# Reshaping a minibinder against a Sporosarcina SLAP domain-containing protein

The target was a SLAP domain-containing protein from Sporosarcina, possibly a single domain of it. Its site combined a helical stretch near the N-terminus with neighbouring strands and loops, presenting aromatic, aliphatic and charged side chains.

Target sequence: MQTLFFQPAWDQTIAPADREKITHLFQSLHFKDGIHFSFLWEAVNYKEERLVTVLLHNVEDTPLKLANIAIDYLKDKQAMTGLFTLPLQVPERTTMPWTFIFSSDNQTDQLPAYTIVYNE

Starting binder, 67 residues: MTEKEEEAIEKIAAAIIAAKNGEPLKSVDIKLKITEEIYDEAYEIVEEEIPDIDPEPFDYFLDRVLN

This is the structural model for those sequences.
Amino acid sequence: MQTLFFQPAWDQTIAPADREKITHLFQSLHFKDGIHFSFLWEAVNYKEERLVTVLLHNVEDTPLKLANIAIDYLKDKQAMTGLFTLPLQVPERTTMPWTFIFSSDNQTDQLPAYTIVYNE
Amino acid sequence: MTEKEEEAIEKIAAAIIAAKNGEPLKSVDIKLKITEEIYDEAYEIVEEEIPDIDPEPFDYFLDRVLN
């Protein structure tokens, strides 16, 4: 059974409307095998960094460690590839929000292991 | 800091605080570029009301307020 988990920092700061959006999306999902992402929203900050927030799904029965993982973000036929290491393991059968920050600092030429697709 | 910049800072912070408190997130029509100084001042005001706010949620709210 898949569990929706909010990290404490998320729990403390998320707007009520966004929590409802995330909860409804999670309740409507059909989970595929392996690791996948559901797009939530993006933002661009004043430094022109692109903040991509997703639901990260670990549908396996084992915790997942994501280290030095190339992730592609596709929007409007453009791609940005970033290299990421998450500071925690994603528990087994757990869905959680996570924000990936794409910037020049983590840009990589590695082939992406995962893809996030922008969805209005 | 100009009077227009101070007004923009206050409008931005108020909209973000209201959204965190459950009001609809409203865009703010400001006619100036967001600088590091404006960003930092708005962040400080929001942090007084939302002490645990991290840069990522703040950046998200700021983007929605400006667009």
């Amino acid at each position: 059974m898949q569990t929706l988990f909010f990290q404490p920092a998320w729990d403390q700061t998320i707007a009520p409307a966004d929590r409802e959006k995330i909860t409804h999306l999670f309740q409507s999902l059909h989970f595929k095998d392996g690791i996948h992402f559901s797009f939530l929203w993006e933002a661009v900050n004043y430094k022109e960094e692109r903040l991509v927030t997703v639901l990260l799904h670990n549908v396996e029965d084992t915790p997942l460690k994501l280290a030095n993982i190339a992730i592609d973000y596709l929007k409007d036929k453009q791609a940005m590839t970033g290299l990421f290491t998450l500071p925690l393991q994603v528990p087994e059968r757990t869905t959680m929000p996570w924000t990936f920050i794409f910037s020049s600092d983590n840009q990589t030429d590695q082939l992406p292991a995962y893809t996030i697709v922008y969805n209005e | 800091m100009t009077e227009k910049e101070e007004e923009a800072i206050e409008k931005i912070a108020a909209a973000i605080i209201a959204a965190k408190n459950g009001e609809p997130l409203k865009s703010v029509d400001i006619k100036l570029k967001i600088t590091e100084e404006i960003y930092d001042e708005a962040y400080e005001i929001v942090e007084e009301e939302i002490p645990d706010i991290d840069p990522e949620p703040f950046d998200y709210f700021l983007d929605r307020v400006l667009n």

All structures and outcomes here were computed rather than measured, so real binding may differ. Each step made one replacement in the best binder so far, called the reference.

## Step 1: D63P

Binder Asp63, in helix 3, rested against target Ala43. Checked in silico, D63P looked like a downgrade. The variant could not be placed reliably, perhaps because proline, which lacks a backbone amide hydrogen, disturbed the helix.

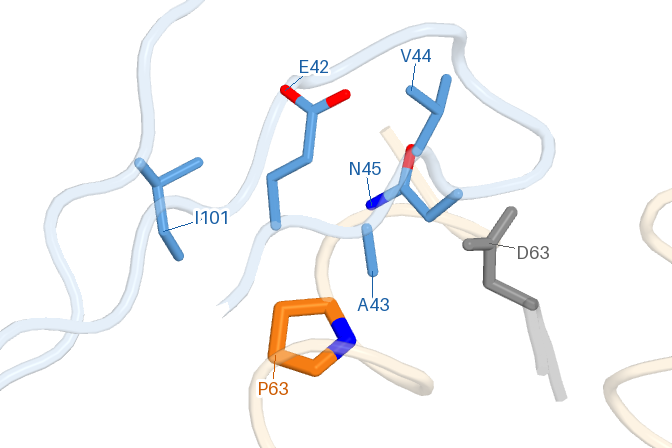
D63P overlaid on the earlier pose, with the old side chain gray, the new one orange, and target residues including Ala43 and Asn45 blue. Each close-up shows one of several predicted models, with close polar atoms joined by dashes; a bond that most other predictions lack is treated as absent in the text.

## Step 2: F61H

Binder Phe61, also in helix 3, lay against target Ala15. Adding F61H was expected to weaken binding. No dependable pose emerged; a smaller, more polar ring may have been a poor substitute in nonpolar packing.

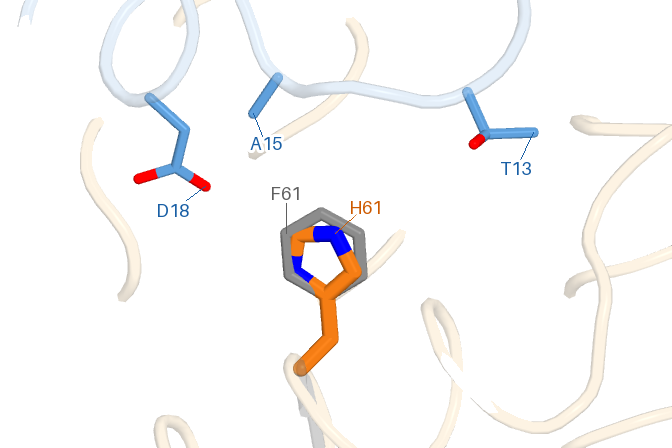
F61H overlaid on the earlier pose, with target Thr13, Ala15 and Asp18.

## Step 3: D63S

D63S put a short, neutral serine where binder Asp63 met target Ala43. By the prediction, it probably impaired binding. The docking was again uncertain, suggesting that losing aspartate carried a cost even without proline's backbone constraints.

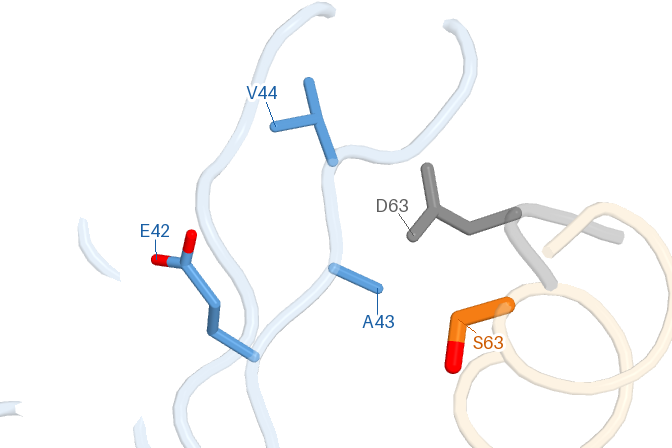
D63S with target Glu42, Ala43 and Val44.

## Step 4: D54A

Binder Asp54, in the loop before helix 3, only grazed target Ala9. With D54A present, predicted binding appeared diminished. The complex had no well-defined arrangement. Polar side chains often stabilize the start of a helix, and alanine may have removed such support.

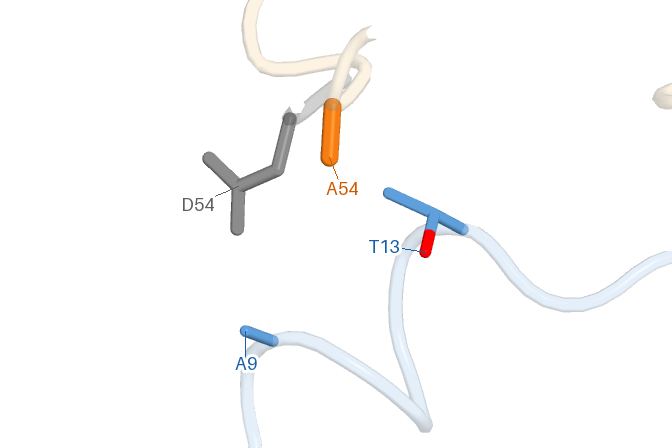
D54A overlaid on the earlier pose, with target Ala9 and Thr13.

## Step 5: P57A

Binder Pro57, early in helix 3, made glancing contact with target Thr13. In silico, P57A looked like a major upgrade, and it became the reference.

Ala57 itself only brushed target Trp10, but the whole binder shifted. Its loop residues Pro24, Leu25 and Ile34 settled against target Pro16, Ala15 and Tyr46, respectively. In exchange, binder Lys20, Asp59 and Phe61 gave up their packing against target Thr13, Asn45 and Ala15. The benefit probably came from this repositioning, which removing the rigid proline ring may have allowed.

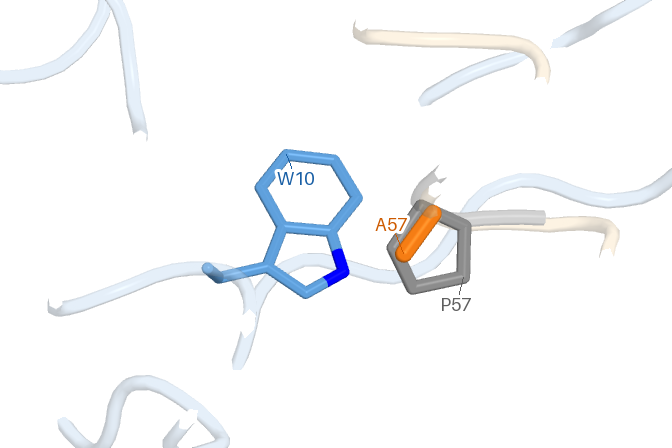
P57A near target Trp10, with the old binder superposed on the new pose.

## Step 6: I34L

Binder Ile34, in the loop before helix 2, now leaned on target Tyr46. Introducing I34L was expected to make binding much weaker. No trustworthy pose was found. Leucine is as large as isoleucine but branches farther from the backbone, so shape probably mattered.

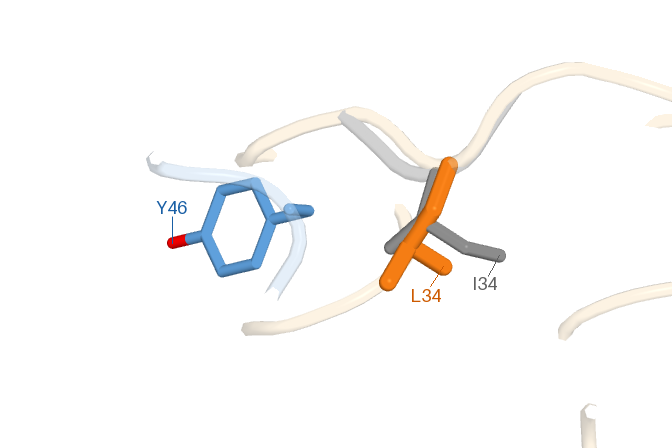
I34L beside target Tyr46.

## Step 7: P24L

P24L replaced the binder loop proline that sat against target Pro16. The modelling indicated that it probably impaired binding severely. Leu24 still reached Pro16, so the contacts did not explain the drop. Proline's rigidity may have helped hold the loop in shape.

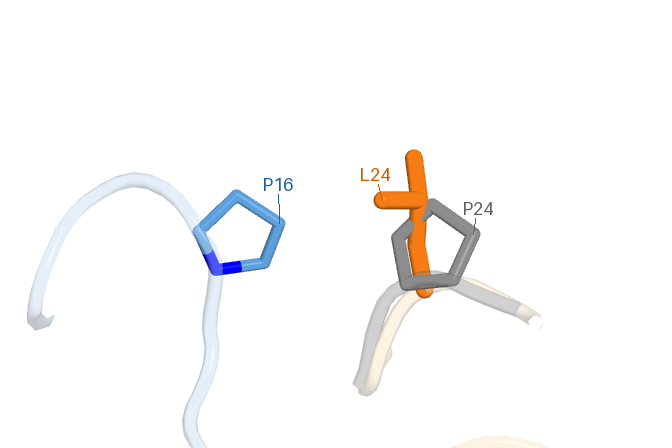
P24L beside target Pro16.

## Step 8: I30V

Binder Ile30, a loop residue, had no persistent contact with the target. In the presence of I30V, computed binding appeared reduced. Valine made no lasting contact either; the missing methyl group may have loosened packing within the binder.

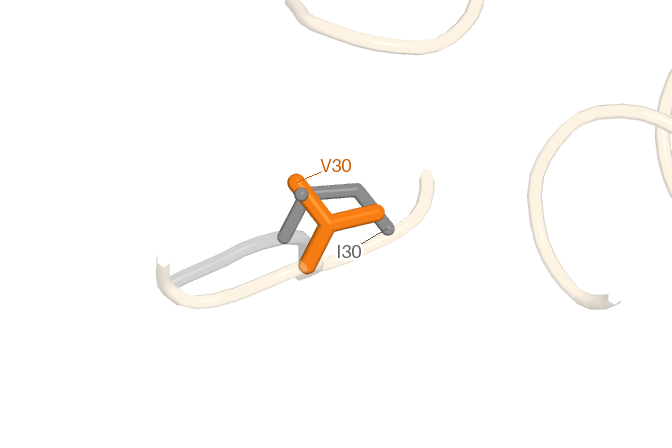
I30V, with no target residue near enough to be drawn.

## Step 9: E36D

Binder Glu36, in helix 2, only skimmed target Tyr46 in the reference. Tested computationally, E36D looked like a large improvement, and it joined P57A in the reference.

Asp36 formed a hydrogen bond to Tyr46, although binder Asp59 lost its hydrogen bond to target Asn45. With the charge unchanged, the likely advantage was geometric: the shorter side chain could present its carboxylate to the tyrosine with less flexibility to give up.

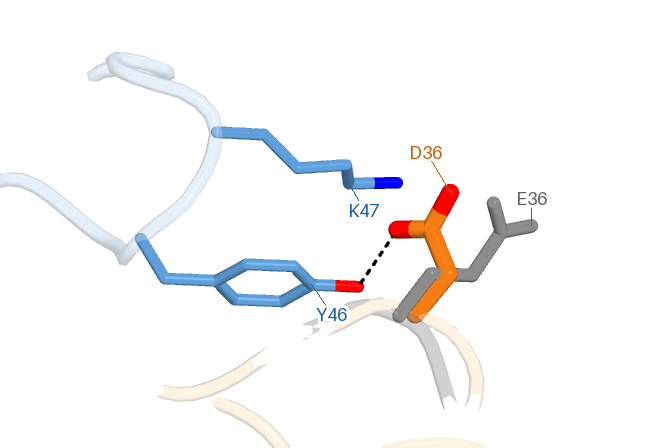
E36D with target Tyr46 and Lys47.

## Step 10: D63N

Binder Asp63 by now had only marginal contact with target Ala43. Adding D63N was predicted to weaken binding greatly. The binder's placement became uncertain, as it had with proline and serine. Asparagine is nearly the same shape as aspartate, which pointed to the negative charge as important, although the contacts revealed no partner for it.

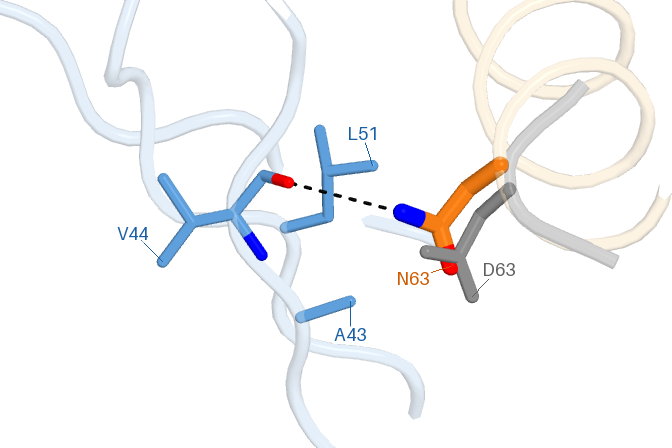
D63N with target Ala43, Val44 and Leu51.

## Step 11: I34L

I34L came up again, now on the reference carrying E36D, where binder Ile34 still lay against target Tyr46. The prediction was that it probably impaired binding, though less severely than before. Leu34 kept the tyrosine contact, while binder Lys20 came away from target Gln12. Both results suggested that isoleucine's branching suited this loop better.

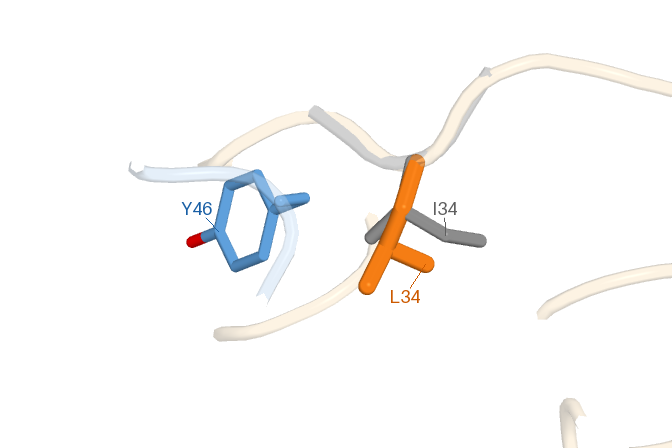
I34L and target Tyr46.

## Step 12: Y39M

Binder Tyr39, in helix 2, also pressed against target Tyr46. With Y39M, modelled binding appeared sharply diminished. The variant had no convincing docked position. Flexible methionine probably could not replace the broad, rigid surface of an aromatic ring.

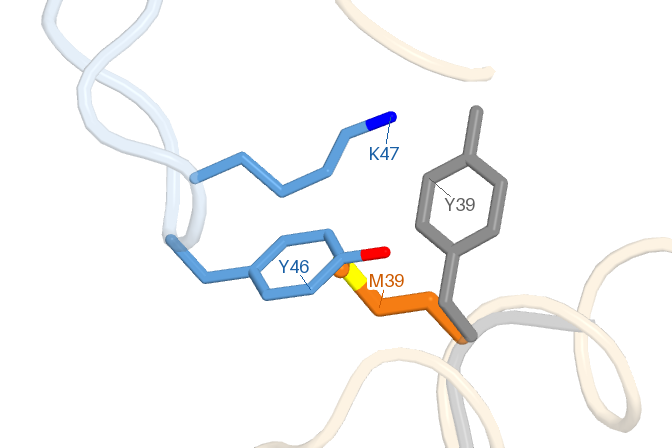
Y39M overlaid on the earlier pose, with target Tyr46 and Lys47.

## Step 13: A19R

Binder Ala19, in helix 1, sat against target Thr13. Checked in silico, A19R looked like a major downgrade.

Arg19 kept that contact, reached target Pro16 and hydrogen-bonded to the backbone of target Ile14. Binder Ile53 also met target Ala9, and binder Asp59 regained its bond to target Asn45. However, binder Pro24 left Pro16, and binder Tyr60 lost its hydrogen bond to the backbone of target Ala15. The bulky arginine seemingly displaced interactions worth more than those it added.

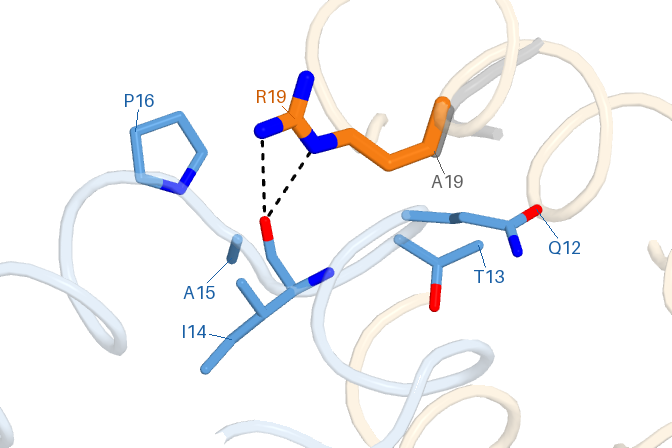
A19R with the target stretch from Gln12 to Pro16.

## Step 14: L25M

Binder Leu25 covered target Ala15 from the loop after helix 1. Adding L25M was expected to make binding far weaker. Met25 merely grazed target Thr13. Binder Ile53 picked up target Ala9, but binder Pro24 again parted from target Pro16, and binder Tyr60 lost its bond to the Ala15 backbone. Leucine's branched tip may have kept this whole patch seated.

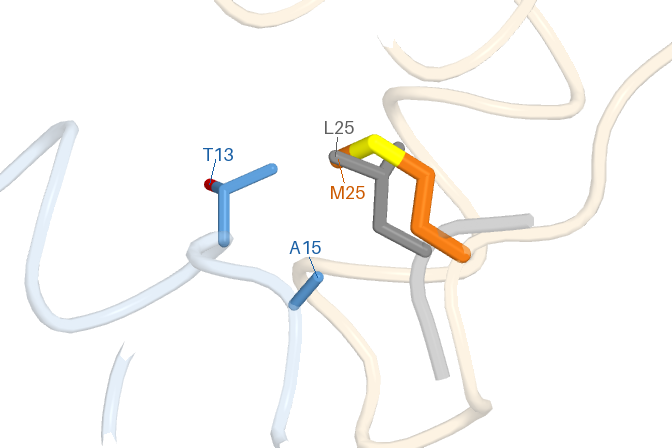
L25M with target Thr13 and Ala15.

## Step 15: L25K

L25K placed a charged side chain where binder Leu25 met target Ala15. According to the calculation, it probably impaired binding badly. Lys25 scarcely reached Ala15, and binder Tyr60 lost both its backbone hydrogen bond there and its packing against target Ile14 and Asp18. New contacts from binder Ile50 and Ile53 to target Thr13 and Ala9 did not compensate. Lysine was probably too flexible and polar for this small nonpolar surface.

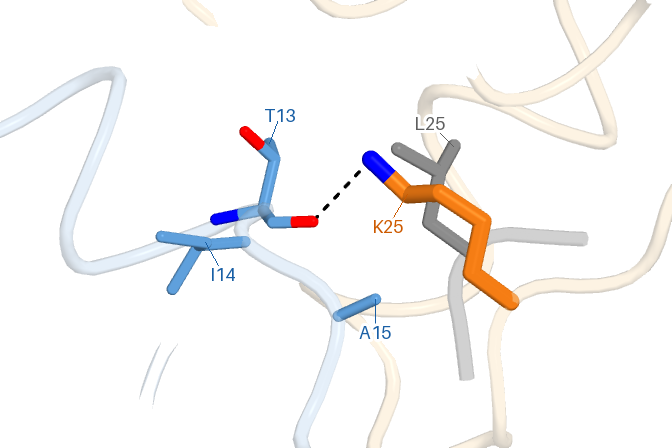
L25K with target Thr13, Ile14 and Ala15.

## Step 16: E56H

Binder Glu56, in helix 3, stretched across target Trp98, Thr99 and Ile101. In the presence of E56H, predicted binding appeared greatly reduced. His56 retained Trp98 and Ile101 but lost Thr99. The ring may have fitted the strand less well than an extended side chain, though the lost charge could also have contributed.

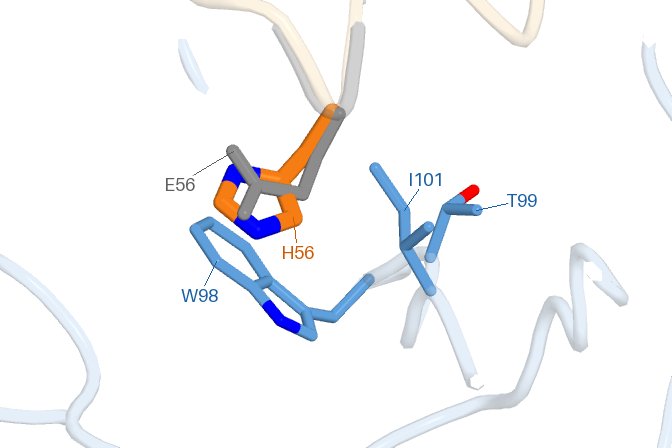
E56H with target Trp98, Thr99 and Ile101.

## Step 17: D54N

Binder Asp54 now lay in light contact with target Gln7, Pro87 and Trp98. In silico, D54N looked like an upgrade, and it was carried into the reference.

Asn54 hydrogen-bonded to Gln7 and rested against Trp98. Binder Asp52 gained contact with target Pro8, and binder Asp59 recovered its hydrogen bond to target Asn45. A neutral amide can donate hydrogen bonds and is probably easier to bury beside tryptophan than a carboxylate. It also kept the polarity that alanine had removed in the starting design.

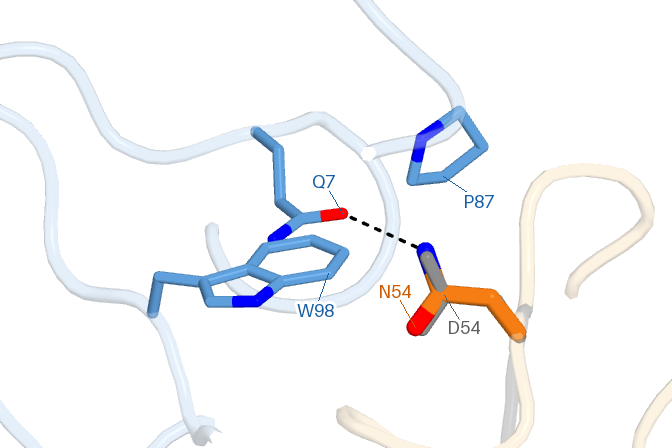
D54N with target Gln7, Pro87 and Trp98.

## Step 18: L25I

Binder Leu25 still lay over target Ala15. Introducing its isomer through L25I was expected to weaken binding markedly. Ile25 held no stable target contact, and the binder moved. Its Lys20 and Ala57 met target Thr13 and its Asp52 met target Gln12, while its Ala19, Pro24 and Ile50 left target Thr13, Pro16 and Ala9, respectively. As with methionine, hydrophobicity without leucine's shape seemed insufficient.

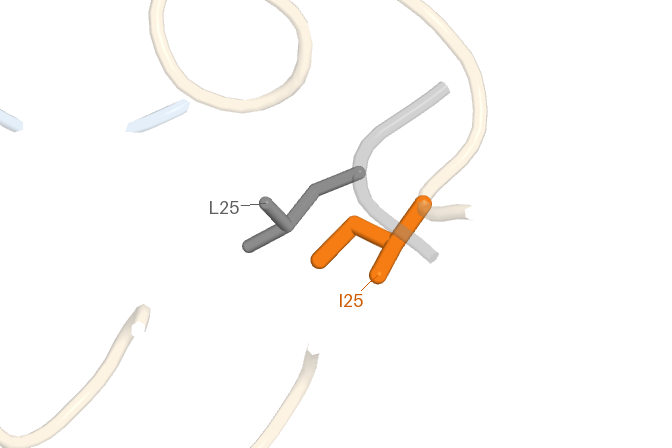
L25I, with the old binder superposed on the new pose and no target residue near enough to be drawn.

## The resulting design

The best design carried P57A/E36D/D54N. It was predicted to bind far better than the start, with a confidently modelled interface.

Final sequence: MTEKEEEAIEKIAAAIIAAKNGEPLKSVDIKLKITDEIYDEAYEIVEEEIPDINPEAFDYFLDRVLN

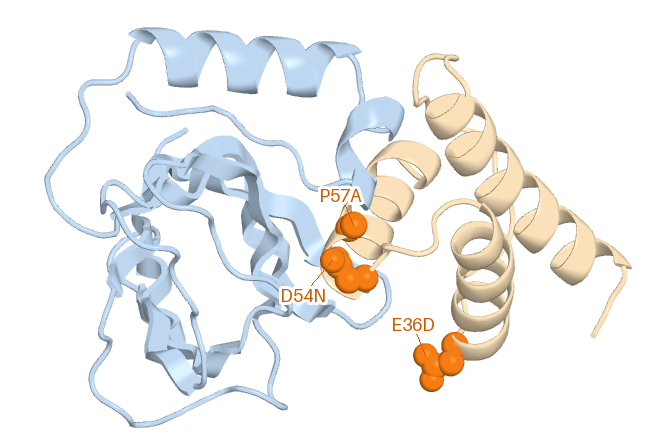
The whole final complex, with the target pale blue, the binder pale orange, and the side chains changed by P57A/E36D/D54N as orange spheres.

## What this target wants from a binder

The predictions favored an interface centred on binder helix 3. There, aromatic Tyr60 lay among target Trp10, Ile14, Asp18 and Trp41, hydrogen-bonding to Asp18 and the Ala15 backbone. Binder Arg64 formed a salt bridge with target Asp18, and binder Asp59 bonded to target Asn45 despite the like charge of nearby target Glu49. These binder positions were never varied, so their importance was inferred from the structure alone.

In and beside that helix, the predictions preferred asparagine at 54 for target Gln7 and Trp98, glutamate at 56 along the target strand, alanine over proline at 57, phenylalanine at 61 and aspartate at 63. Target Tyr46 was best served by binder Ile34, the short hydrogen-bonding Asp36 and aromatic Tyr39. Target Thr13, Pro16 and Ala15 favored the closely fitted nonpolar side chains of binder Ala19, Pro24 and Leu25.

The predictions argued against long, charged side chains at binder positions 19 and 25, and against removing the acid at 63. They also discouraged treating aliphatic loop residues as interchangeable, since even conservative replacements at 25, 30 and 34 lowered expected binding.